Scientist: The target is a sulfotransferase family protein from Neoroseomonas, possibly just one domain of it: MIWSSRRGFCFIHIPKTGGTTVTAAYEPHMLFDDVVLGGTLLGEALQSRYRDRFGVHKHSGARAVMSAAGPEAFAAAFSFALLRHPVDRMTSLYRWLRGSPKSSHPLHAPALALDFGDFVRLARDHFPTQAAHVKAADGRIAVTRLYRFEDLTQAWAEVSARLGIEATLGHRNASRDAPVEVSAAARAAVEAVYAEDLALHRAIPPLQG

The starting antibody Fv, numbered sequentially along each chain, is: VH: EVQLQQSGAELVRPGALVKLSCKASGFTFSYYGIHWVKQRPEQGLELIGWINPGSGQTIYDPKFQDKASITADTSSNTAYLQLSSLTSEDTAVYYCAREIRFYIDYWGQGTTLTVSS VL: DIKMTQSPSSMSASLGESVTITCKASRDIGIDLSWYQQKPWKSPKTLIYYSNSLMDGVPSRFSGSGSGQDYSLTISSLESDDTATYYCLQSFIRPYTFGSGTKLELK

Colleague: All structures and substitution effects here come from computer predictions, not measurements.

Scientist: In the first trial, how does VH p.Ile100Val + VL p.Gly30Ser + VL p.Phe92Leu change affinity?

Colleague: It is predicted to raise it, so this becomes the parent, the best design so far. In CDR-L1, Gly30 has no stable contact, whereas serine's hydroxyl hydrogen-bonds to Glu158 on a target helix. In CDR-L3, Phe92 rests against that glutamate, while Leu92 lies against target Arg162. VH Val100 touches target Ala76 as isoleucine does, and VL Arg94 loses its hydrogen bond to the Arg162 backbone. Giving Glu158 a polar partner may help, but the substitutions cannot be credited separately.

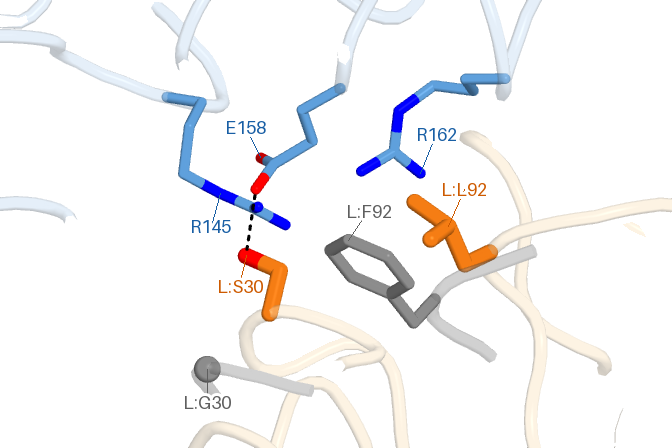
VL p.Phe92Leu + VL p.Gly30Ser near target Arg145, Glu158 and Arg162, with old side chains gray, new ones orange and target residues blue. Dashes in these pictures mark polar contacts in a single prediction; only those that persist from model to model count as bonds in the text.

Scientist: Does VH p.Phe102Tyr + VL p.Ser30Asn bind more tightly or more loosely than the parent?

Colleague: More loosely, by prediction. In CDR-H3, Tyr102 sits against target Phe78 and Arg162 just as phenylalanine does. Asn30 keeps the hydrogen bond to Glu158 and adds contacts with target Arg145 and Leu207. The contacts don't explain the decline.

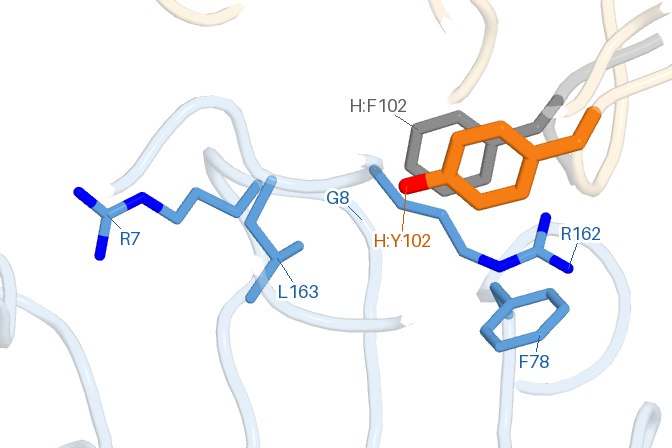
VH p.Phe102Tyr with target Phe78, Arg162 and Leu163.

Scientist: Suppose we introduce VH p.Phe27Leu + VH p.Tyr31Glu + VL p.Asp28Ser. What happens to binding?

Colleague: Predicted binding falls sharply, and the complex cannot be placed reliably. In the parent, Tyr31 in CDR-H1 covers target Glu72 and Ala73, Phe27 only grazes Glu72, and VL Asp28 has no lasting contact. Swapping a ring for a negative charge beside Glu72 is a plausible cause, though not an isolated one.

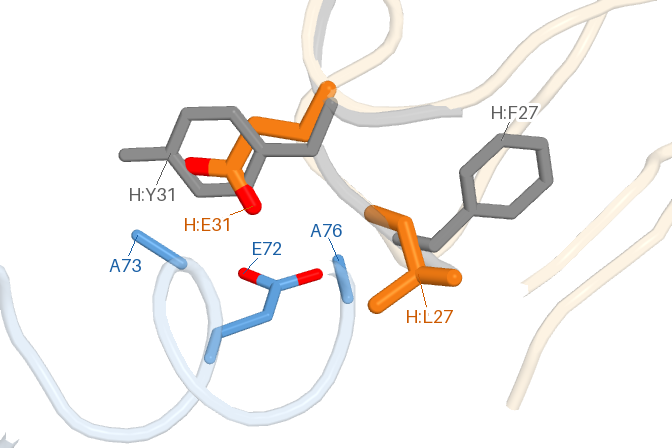
VH p.Tyr31Glu + VH p.Phe27Leu, overlaid on the parent's pose, near target Glu72, Ala73 and Ala76.

Scientist: Does VH p.Phe102Gln + VL p.Leu92Gln retain less affinity than the parent?

Colleague: Yes, far less is predicted. Gln102 still touches target Phe78 and Arg162, even hydrogen-bonding to the arginine, but Gln92 merely brushes Glu158 and Arg162, and VH Val100 slips off Ala76. A new hydrogen bond apparently cannot make up for replacing two hydrophobic side chains with amides.

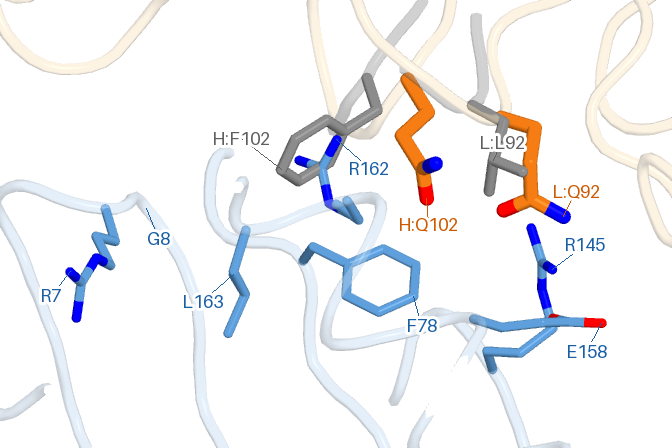
VH p.Phe102Gln + VL p.Leu92Gln with target Phe78, Glu158 and Arg162.

Scientist: How would you describe the impact of VL p.Pro95Leu on binding?

Colleague: Positive, the prediction says, and it joins the parent. Neither proline nor leucine at this CDR-L3 position makes steady contact with the target, so contacts offer no explanation. Removing proline's backbone constraint might let the loop settle differently.

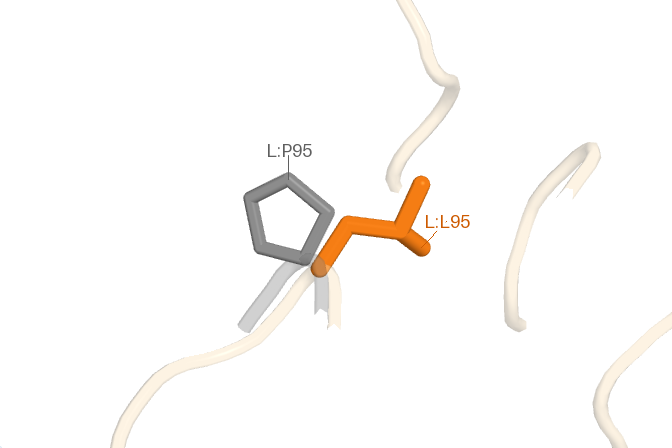
VL p.Pro95Leu, with no target residue near enough to be drawn.

Scientist: How does VH p.Tyr32His + VH p.Val100Ile + VL p.Asp32Glu change affinity?

Colleague: It is predicted to lower it greatly, leaving no trustworthy pose. In the parent, VH Tyr32 hydrogen-bonds to target Glu72 and rests on Ala76, which Val100 also touches. VL Asp32 forms salt bridges with target Arg145 and Arg162, close to the like-charged Glu158. Histidine may be too short for the hydrogen bond, or glutamate too long for that crowded charge cluster. Ile100 simply restores the starting residue.

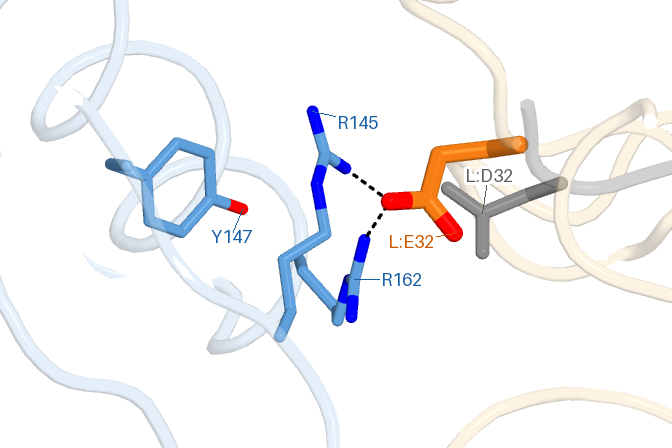
VL p.Asp32Glu with target Arg145, Tyr147 and Arg162.

Scientist: Does VH p.Arg101Lys bind more tightly or more loosely?

Colleague: Neither; it is predicted to bind about as well, so the parent keeps arginine. Both side chains lie along target Ala77, Phe78 and Thr144. Arginine's hydrogen bond to the Ala75 backbone gives way to one between the backbones of Lys101 and target Ala76, and VL Ser30 loses some packing against Glu158. A long, flexible, positive side chain seems to suffice at this CDR-H3 position.

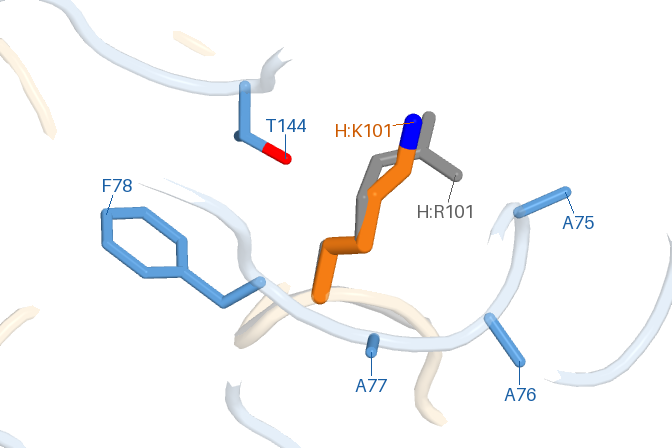
VH p.Arg101Lys with target Ala75, Ala76, Ala77, Phe78 and Thr144.

Scientist: What happens with VH p.Thr28Glu + VH p.Arg101Tyr + VL p.Tyr50Ile?

Colleague: Computed binding decreases steeply, with no dependable pose. The parent's Thr28 hydrogen-bonds to target Glu72 through both side chain and backbone, and glutamate there could repel it. Tyrosine lacks Arg101's charge and flexibility, while isoleucine removes the CDR-L2 ring that meets target Thr144. Any of these could be responsible.

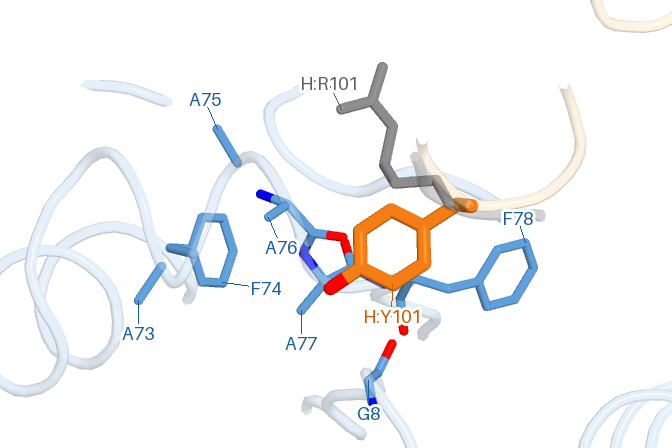
VH p.Arg101Tyr, overlaid on the parent's pose, near target Ala75, Ala76, Ala77 and Phe78.

Scientist: Does VH p.Phe27Tyr + VH p.Phe102Trp retain less affinity?

Colleague: No, it is predicted to hold more, and both substitutions pass into the parent. Trp102 keeps phenylalanine's contacts with target Phe78 and Arg162, reaches Leu163, and hydrogen-bonds to the Arg162 backbone. Its indole offers both a wider nonpolar face and an NH donor. Tyr27 only skims Glu72, like its predecessor, and VH Val100 loosens from Ala76. Tryptophan is the likelier contributor, though it is not tested alone.

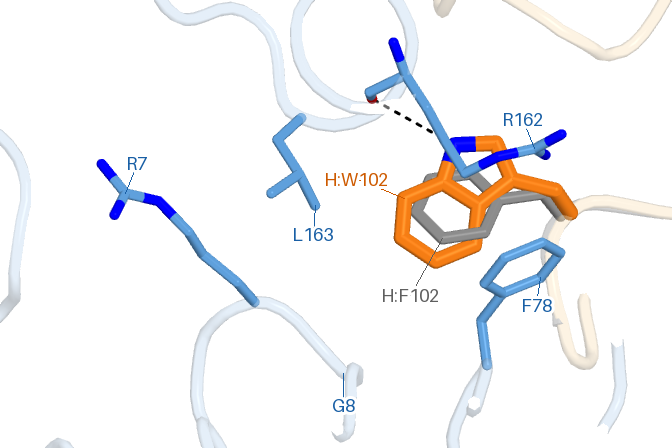
VH p.Phe102Trp with target Phe78, Arg162 and Leu163.

Scientist: What is the impact of VH p.Asn52Trp + VL p.Asp32Ser?

Colleague: Strongly negative, in the prediction. In CDR-H2, Asn52 hydrogen-bonds to the backbone of Arg6 in a target loop, whereas tryptophan hardly reaches target Ser5. Ser32 trades the salt bridges to Arg145 and Arg162 for a hydrogen bond to Arg162. VH Ser55 also leaves Arg6, and VH Tyr32 and Trp102 lose their hydrogen bonds. Added bulk, lost charge or both may unsettle the wider interface.

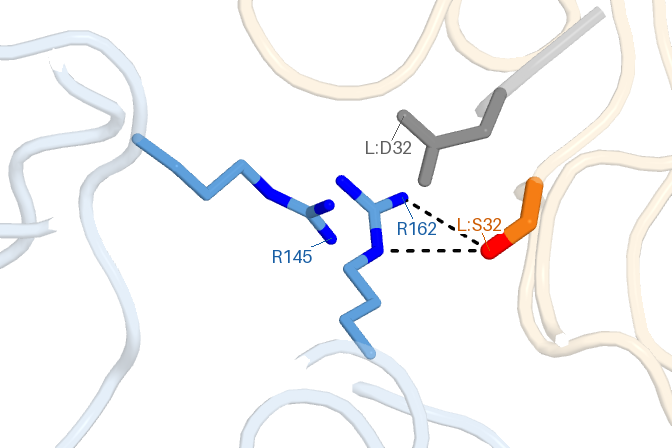
VL p.Asp32Ser with target Arg145 and Arg162.

Scientist: How does VH p.Tyr32Asp + VL p.Tyr50Glu + VL p.Leu92Trp change affinity?

Colleague: Predicted affinity drops a long way, and the pose is too uncertain to read. Aspartate puts a negative charge where Tyr32 hydrogen-bonds to target Glu72, glutamate replaces the ring against Thr144, and tryptophan may crowd leucine's place beside Arg162. Their effects cannot be separated.

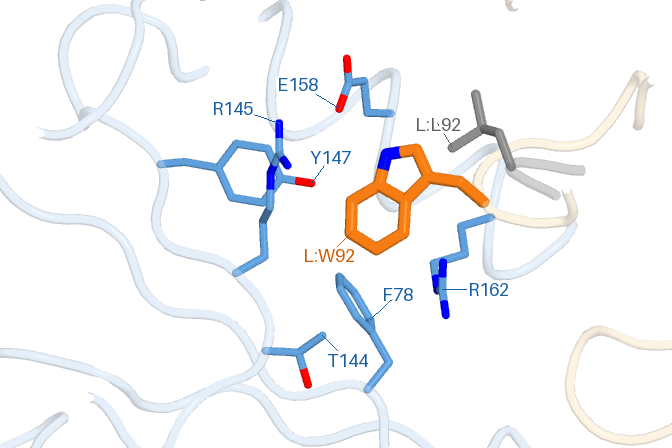
VL p.Leu92Trp with target Arg145, Glu158 and Arg162.

Scientist: Does VH p.Tyr27Trp + VH p.Val100Ser + VL p.Tyr50Ser bind more tightly or more loosely?

Colleague: Much more loosely, as modelled, again without a credible pose. The parent's Tyr27 and Val100 make only glancing contacts, with target Glu72 and with Ala75 and Ala76 respectively, but they might support their own loops. Ser50 gives up the ring against Thr144. Every variant replacing Tyr50 fares badly, though each carries other substitutions.

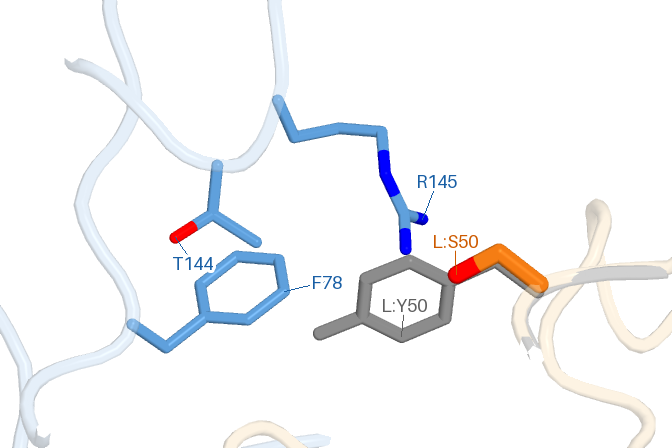
VL p.Tyr50Ser, overlaid on the parent's pose, near target Phe78, Thr144 and Arg145.

Scientist: And if we introduce VH p.Trp102Gln + VL p.Leu92Phe?

Colleague: Binding is expected to decrease greatly. Gln102 still touches target Arg162 but loses Phe78, Leu163 and the backbone hydrogen bond. Phe92, the starting residue, spreads over target Glu158, Ala161 and Arg162, more than leucine covers, while VL Asp28 comes near the like-charged Glu158. Both variants with Gln102 fare poorly, suggesting that this site needs a ring.

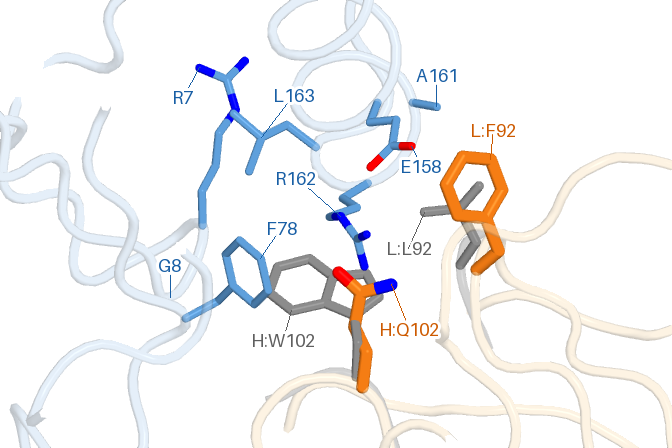
VH p.Trp102Gln + VL p.Leu92Phe with target Phe78, Glu158, Ala161, Arg162 and Leu163.

Scientist: Does VL p.Ser30Lys retain less affinity than the parent?

Colleague: Yes, much less, by prediction. Ser30 in this parent hydrogen-bonds to both target Arg145 and Glu158. Lysine lies against Glu158 and Leu207 but makes neither bond, and forms no salt bridge. VH Tyr32 and Trp102 lose their hydrogen bonds, and VL Leu92 leaves Arg162. A small hydroxyl probably suits this spot between opposite charges better than a long cation does.

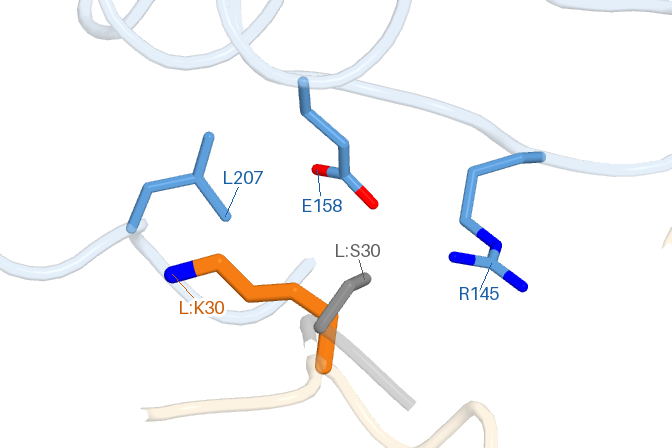
VL p.Ser30Lys with target Arg145, Glu158 and Leu207.

Scientist: Which design is best overall?

Colleague: The one carrying VH p.Phe27Tyr + VH p.Ile100Val + VH p.Phe102Trp + VL p.Gly30Ser + VL p.Phe92Leu + VL p.Pro95Leu. It is predicted to bind far better than the start, with a confidently modelled interface: VH: EVQLQQSGAELVRPGALVKLSCKASGYTFSYYGIHWVKQRPEQGLELIGWINPGSGQTIYDPKFQDKASITADTSSNTAYLQLSSLTSEDTAVYYCAREVRWYIDYWGQGTTLTVSS VL: DIKMTQSPSSMSASLGESVTITCKASRDISIDLSWYQQKPWKSPKTLIYYSNSLMDGVPSRFSGSGSGQDYSLTISSLESDDTATYYCLQSLIRLYTFGSGTKLELK

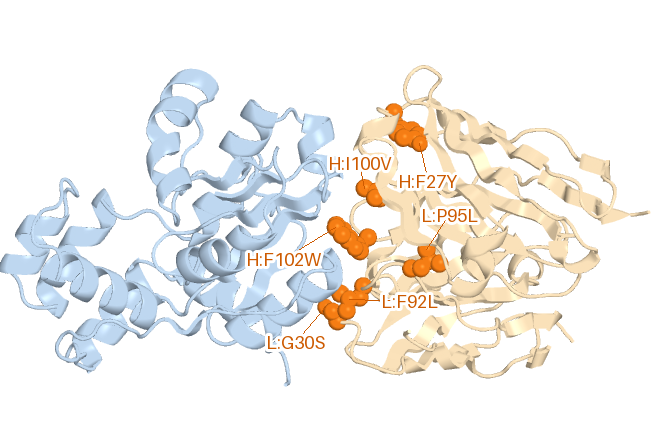
The whole final complex, with the target pale blue, the binder pale orange and side chains that differ from the start as orange spheres.

Scientist: So what does this target want from a binder?

Colleague: The predictions favor tryptophan at VH 102, against target Phe78, Arg162 and Leu163, with arginine or lysine beside it at VH 101. Around target Arg145, Glu158 and Arg162, they favor aspartate at VL 32, a small serine at VL 30 and leucine at VL 92. Target Glu72 is met by neutral hydrogen-bond donors and rings, namely VH Thr28, Tyr31 and Tyr32. VH Asn52 holds the target's Arg6 loop, VL Tyr50 meets Thr144, and leucine is preferred to proline at VL 95 despite making no steady contact.

They disfavor lysine at VL 30. With less certainty, since these substitutions come in combinations, they also argue against acidic residues facing Glu72, glutamine at VH 102, bulk at VH 52, and replacing VL Asp32 or Tyr50.